# Shaping a helical minibinder for a Nitrospina nucleotidyltransferase

How do you grip a surface where aromatic rings and prolines sit among charged and polar side chains? This site on a Nitrospina nucleotidyltransferase asks a binder to cover the greasy parts without stranding the polar ones.

Target: MEELPPLNVLLTHLEWNLKRMAEMESQARTEYFRNAALQRYGFTFDSAVRCIRARARENHESCESPEECLRLANERGWLPQDADWSELLESYRKMKPDALAQHGDVIFDKLKEYHTVFATLYTRLAQQG

Starting binder: SRRRRRREKLREQIRWAIKYFAELLRRLREWWRALRRARGGDGGPSPDEEKEAFEFEKKWFKDMLDEEVRRLRRELEQ

Predicted structure:
């Protein structure tokens, strides 16, 4: 089982990752910057799941897989109501280095939407104390 | 004891941040190596581009850690 910091620490990490994702929106559209942006999404996704897992544990619940955690977050109202959380997971799974030539541009074009979902998660978890 | 609690909280937050950044740097290095291997040299990022990306991320993490340390020290002085 992964050791988890307290939720307030994890939320700080998520905030840092969200800033890093947003920074890439102003960069040139090159394969280099695309791949960097996708890598930052991967870190943000992992950070978001850790926050969900930590909040679930505070509520005496558990989620083991990223899918379970995203489903839980959606059920608990921590994500935007119309968030396509399964797409977040599908895109995360497709970011393998040997698949980026095939999938990278499609995922890159959706990163702003994904950032909004995780920023909402951050805000809602930070408000619940 | 209020000052002692804040000092202990500061040390813990810094320890977690250092541990997290170290984890991210390891994963970043592995990800870029895998990307280079998958692209086969001619079609992938150059070694110079990989090095530049890695150094950029190291600097970003260092700057963020330094800012977090400064922020927590200001809290301790209150």
């Amino acid at each position: 089982m992964e050791e988890l910091p307290p939720l307030n620490v994890l939320l700080t990490h998520l905030e840092w990752n969200l800033k890093r994702m947003a920074e890439m929106e102003s960069q040139a559209r090159t394969e280099y910057f695309r791949n960097a942006a996708l890598q930052r999404y991967g870190f943000t996704f992992d950070s978001a799941v850790r926050c969900i897992r930590a909040r679930a544990r505070e509520n005496h619940e558990s989620c083991e897989s990223p899918e379970e955690c995203l489903r839980l977050a959606n059920e608990r109202g921590w994500l935007p109501q119309d968030a396509d959380w399964s797409e977040l997971l599908e895109s995360y799974r497709k970011m393998k280095p040997d698949a980026l030539a095939q999938h990278g541009d499609v995922i890159f074009d959706k990163l702003k939407e994904y950032h909004t979902v995780f920023a909402t998660l951050y805000t809602r978890l930070a408000q619940q104390g | 004891s209020r000052r002692r609690r804040r000092r202990e909280k500061l040390r813990e937050q810094i320890r977690w941040a250092i541990k997290y950044f170290a984890e991210l740097l390891r994963r970043l290095r592995e990800w870029w190596r895998a990307l280079r291997r998958a692209r086969g040299g001619d079609g992938g990022p150059s070694p110079d581009e990989e090095k530049e990306a890695f150094e950029f991320e190291k600097k970003w993490f260092k700057d963020m850690l330094d800012e977090e340390v400064r922020r927590l020290r200001r809290e301790l002085e209150q």

The 78-residue binder meets the site with two helices. Each step mutates the incumbent, the best design so far, and is judged against it. All structures and binding changes here are computed, and none has been confirmed by measurement.

## Alanine 38 to isoleucine, glutamate 57 to glutamine

For binding, is this pair an upgrade or a downgrade?

Prediction: A downgrade.

Binder position 38 keeps touching target Pro97 and Asp98. Glutamine at 57 trades salt bridges with target Arg20 and Arg40 for a hydrogen bond to Arg40, and binder Trp60 loses its bond to target Glu23. The loss cannot be pinned on either mutation alone.

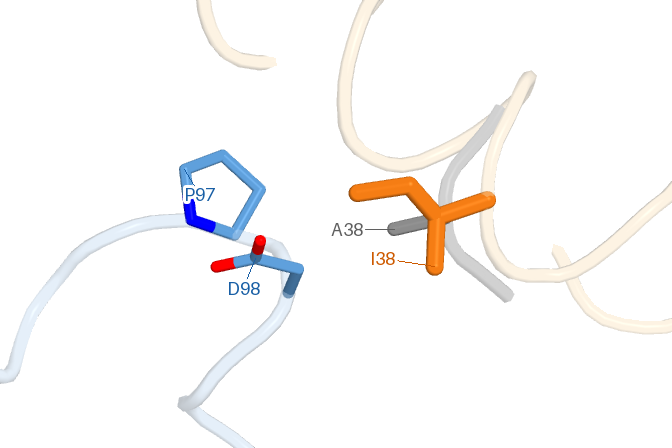
Alanine 38 to isoleucine by target Pro97 and Asp98, with the old side chain gray, the new one orange and target residues blue. Throughout, dashed lines are the polar contacts of just the one model drawn; the text counts only contacts that most of the models share.

## Glutamate 12 to serine

How does this rate as a change to binding?

Prediction: Neutral, most likely.

The glutamate only grazes target Pro6, and the shorter serine has no lasting partner. There seems little to lose here.

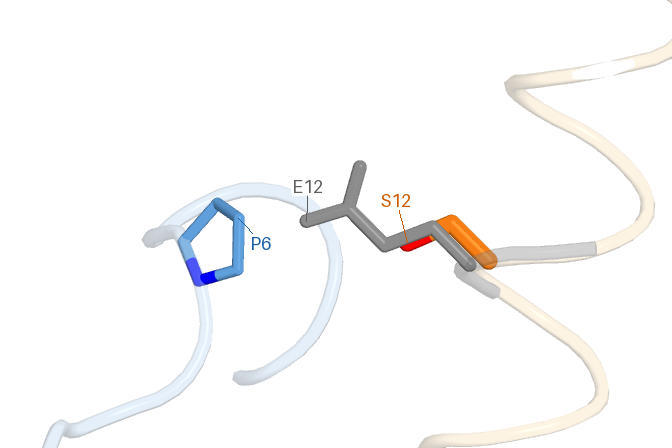
Glutamate 12 to serine near target Pro6.

## Glutamate 49 to leucine

Does this do anything to binding at all?

Prediction: Not really.

The glutamate, on the second helix, rests against target Tyr32. Leucine might seem a natural partner for a ring, but it lets the contact go, apparently without cost.

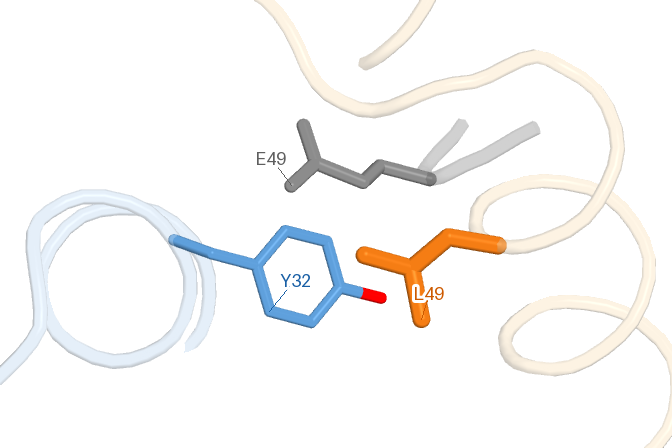
Glutamate 49 to leucine near target Tyr32.

## Leucine 28 to methionine

Is this swap an upgrade or a downgrade?

Prediction: Neither; a sideways move.

Flexible methionine keeps leucine's contact with target Gln39 and also reaches Phe43. Touching more of the target does not automatically help.

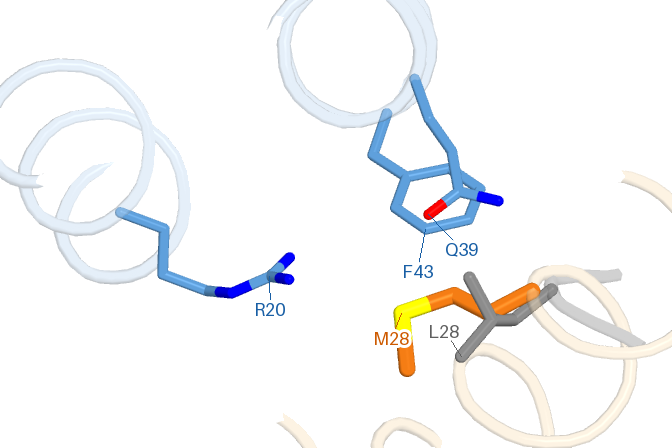
Leucine 28 to methionine with target Arg20, Gln39 and Phe43.

## Glutamate 57 to proline

How should we rate a proline in the second helix?

Prediction: Probably neutral.

The salt bridges to target Arg20 and Arg40 vanish, and proline usually strains a helix. Contacts shift elsewhere, with binder Leu24 now meeting target Trp16, but they don't clearly explain the tolerance. Losing those bridges therefore looks insufficient to explain the first step.

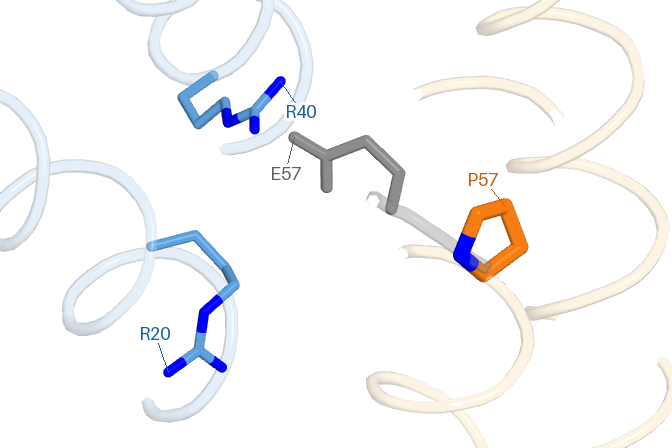
Glutamate 57 to proline near target Arg20 and Arg40.

## Leucine 35 to methionine, alanine 38 to methionine

Do these mutations change binding?

Prediction: Not appreciably.

Binder position 35 keeps target Pro97 but loses Asn35, while 38 stays against Pro97 and Asp98. The longer side chains find no new partners along this target loop.

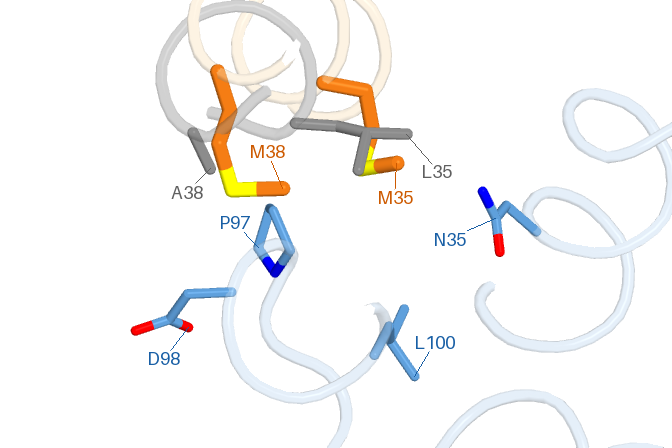
Methionines replacing leucine 35 and alanine 38, with target Asn35, Pro97, Asp98 and Leu100.

## Lysine 9 to histidine

Upgrade or downgrade?

Prediction: Neither.

Both side chains merely brush target Asn8, suggesting that this first-helix position is too peripheral for the swap to matter.

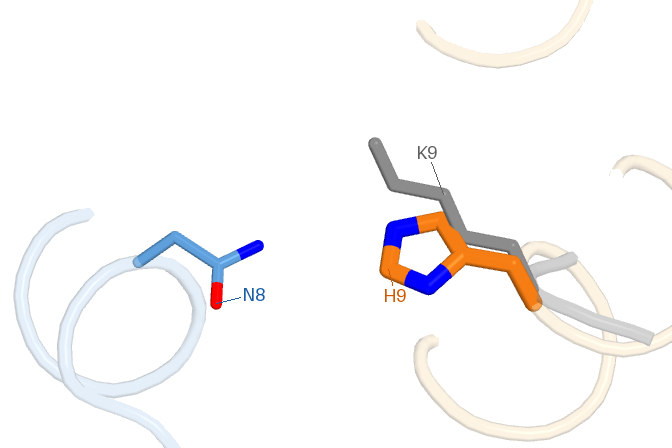
Lysine 9 to histidine near target Asn8.

## Glutamate 23 to lysine

How does this charge reversal rate?

Prediction: Neutral, most likely.

A salt bridge with target Arg50 gives way to neighboring positive charges. That sounds costly, but water may screen the pair, and lysine can flex away.

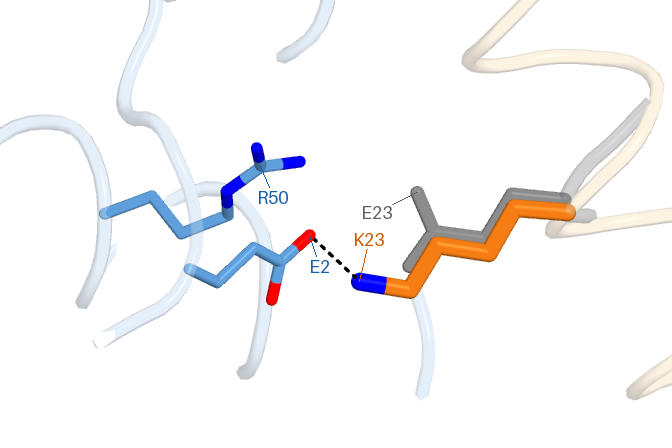
Glutamate 23 to lysine with target Glu2 and Arg50.

## Alanine 38 to glutamine

Does a polar side chain here affect binding?

Prediction: Not really.

Glutamine stays against target Asp98 and leaves Pro97. This spot on the first helix appears undemanding.

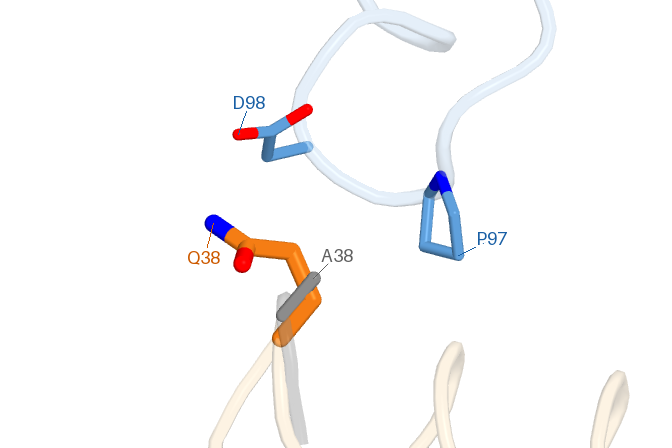
Alanine 38 to glutamine by target Pro97 and Asp98.

## Tyrosine 20 to glutamine, leucine 28 to phenylalanine

Is this variant an upgrade or a downgrade?

Prediction: A large downgrade.

In the incumbent, binder Tyr20 lies against target His13 and hydrogen-bonds to Asn17, while binder Leu28 meets target Gln39. The variant cannot be placed reliably on the target, so its contacts are unknown. Removing the tyrosine ring or crowding position 28 could each be responsible.

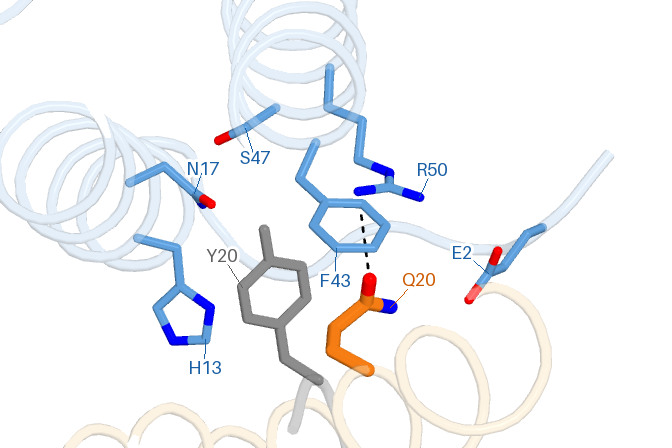
Tyrosine 20 to glutamine with target Glu2, His13, Asn17, Phe43, Ser47 and Arg50.

## Phenylalanine 56 to serine, methionine 64 to lysine

How does this pair rate for binding?

Prediction: Beneficial, most likely.

The phenylalanine only skims target Arg40, whereas serine hydrogen-bonds to Arg20. Lysine preserves methionine's contact with target Trp16, though it comes near the like-charged Lys19. Polar groups may suit this charged stretch, but neither mutation is isolated. Both pass into the new incumbent.

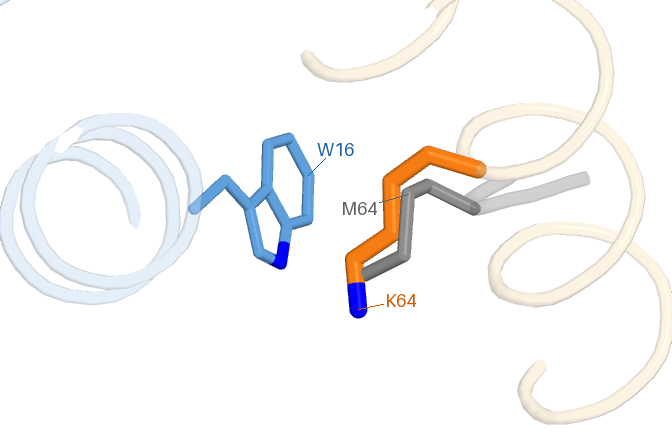
Methionine 64 to lysine beside target Trp16.

## Tryptophan 60 to tyrosine

Does this aromatic swap do anything to binding?

Prediction: Yes, it strengthens it.

Both rings lie against target Trp16 and Arg20. Tryptophan hydrogen-bonds to target Glu23, while tyrosine bonds to the backbone of Trp16, plausibly a firmer anchor than a mobile side chain. The first helix also adjusts, with binder Gln13 engaging target Asn8 and Val9. Tyr60 joins the incumbent.

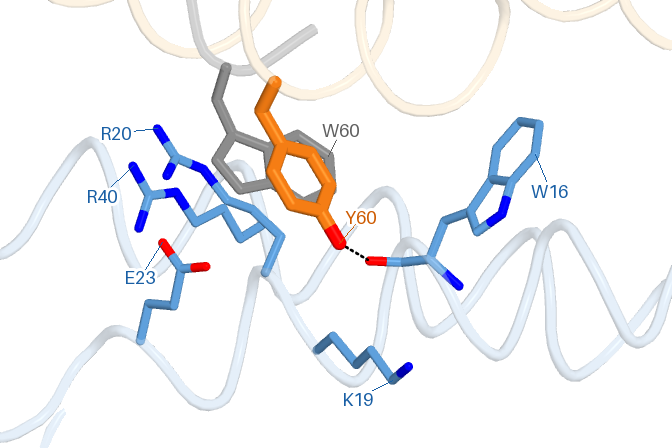
Tryptophan 60 to tyrosine with target Trp16, Lys19, Arg20, Glu23 and Arg40.

## Tryptophan 16 to tyrosine

Is the same swap on the first helix an upgrade or a downgrade?

Prediction: A sideways move.

The binder's tryptophan covers target Glu3, Leu4 and Pro5. Tyrosine keeps Pro5, turns to Leu10 and His13, and hydrogen-bonds to Arg50. Meanwhile, binder Gln13 loses its bond to target Asn8. The gains and losses seem to cancel.

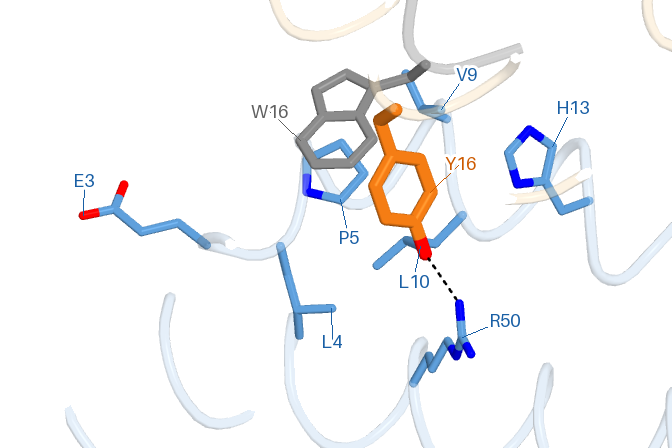
Tryptophan 16 to tyrosine with target Glu3, Leu4, Pro5, Val9, Leu10, His13 and Arg50.

## Phenylalanine 61 to proline, leucine 65 to aspartate

How do these second-helix mutations rate?

Prediction: Very harmful, most likely.

Binder Phe61 sits against target Trp16 and Asn17, and binder Leu65 just reaches that same tryptophan. Neither replacement holds a contact. Stripping away hydrophobic cover is a plausible cause, as is disturbing the helix, although proline is tolerated at 57. The two mutations' shares are unknown.

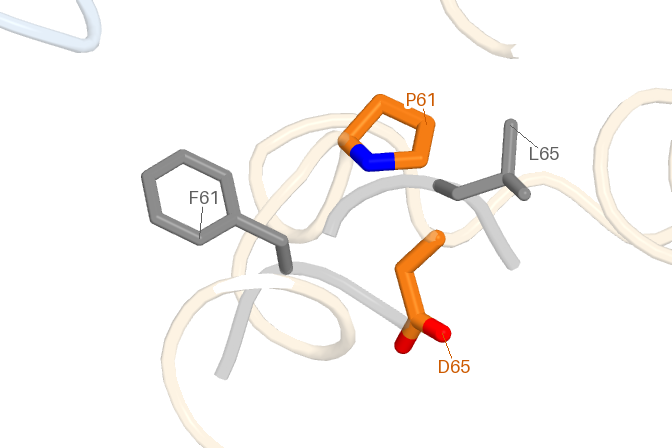
Phenylalanine 61 to proline and leucine 65 to aspartate, with the old binder laid onto the new pose and no target residue near enough to draw.

## Alanine 17 to histidine

Does a larger side chain here alter binding?

Prediction: Yes, it strengthens it.

Alanine hardly reaches target His13. Histidine hydrogen-bonds to it and settles against Val9 and Thr12, apparently filling unused space with a ring that suits both polar and nonpolar neighbors. Farther along, binder Trp31 gains a hydrogen bond to the backbone of target Asn35. His17 is carried forward.

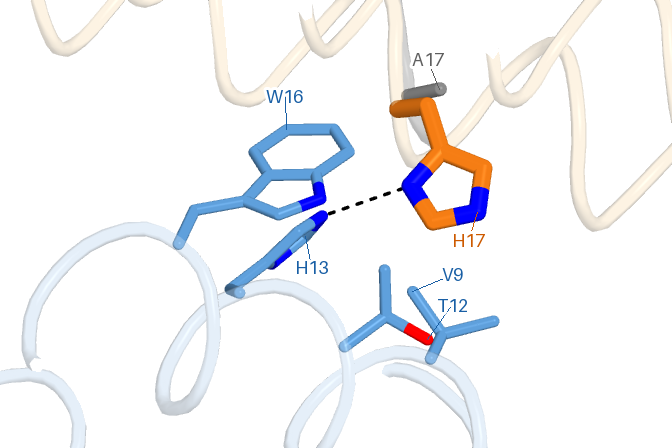
Alanine 17 to histidine with target Val9, Thr12, His13 and Trp16.

## Alanine 38 to leucine, serine 56 to tryptophan

Is this bulkier variant an upgrade or a downgrade?

Prediction: Neither.

Leucine meets target Pro97 and Asp98 just as alanine does. Tryptophan gives up serine's hydrogen bond to target Arg20 and only grazes that residue. Unless other changes compensate, the bond is dispensable, which cautions against crediting it for the earlier gain.

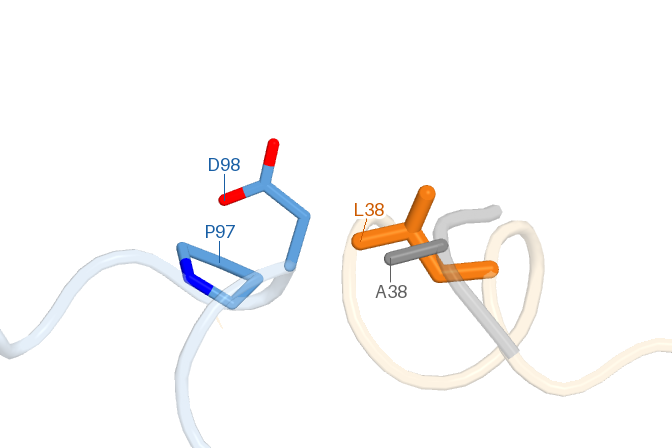
Alanine 38 to leucine by target Pro97 and Asp98.

## What this target wants

The best design carries alanine 17 to histidine, phenylalanine 56 to serine, tryptophan 60 to tyrosine and methionine 64 to lysine. It is predicted to bind far better than the starting design, with a confidently modelled interface.

Final binder: SRRRRRREKLREQIRWHIKYFAELLRRLREWWRALRRARGGDGGPSPDEEKEAFESEKKYFKDKLDEEVRRLRRELEQ

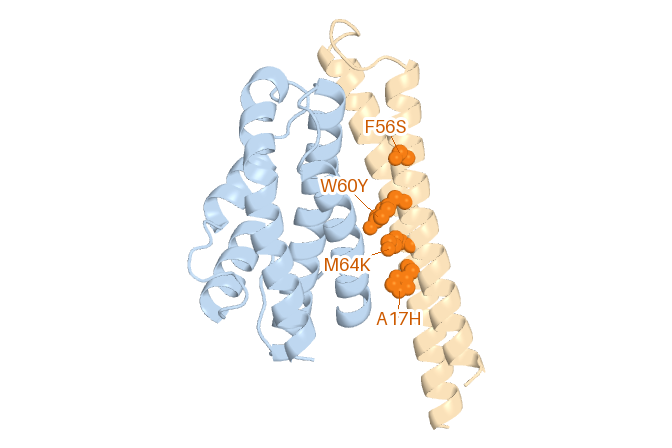
The final complex, with the target pale blue, the binder pale orange and the mutated side chains as orange spheres.

The predictions favor rings that also hydrogen-bond around the target helix bearing His13 and Trp16. The clearest cases are binder His17, bonding to target His13, and binder Tyr60, bonding to the backbone of target Trp16. Binder Tyr20 and Phe61 look worth keeping, though each is changed only in a pair. Binder position 16 accepts tryptophan or tyrosine, and Ser56 with Lys64 is favored as a combination.

Binder Leu24, Arg27, Trp31 and Trp32 extend the interface over target Phe43, Asp46, Gln39 and Asn35, but they are never varied, so their requirements remain open. The salt bridges from binder positions 23 and 57 appear optional, and the changes tried at 9, 12, 38 and 49 bring no predicted gain.

Above all, the predictions argue against combinations that remove the ring at binder position 20 while enlarging 28, or that strip the hydrophobic side chains from 61 and 65 beside target Trp16.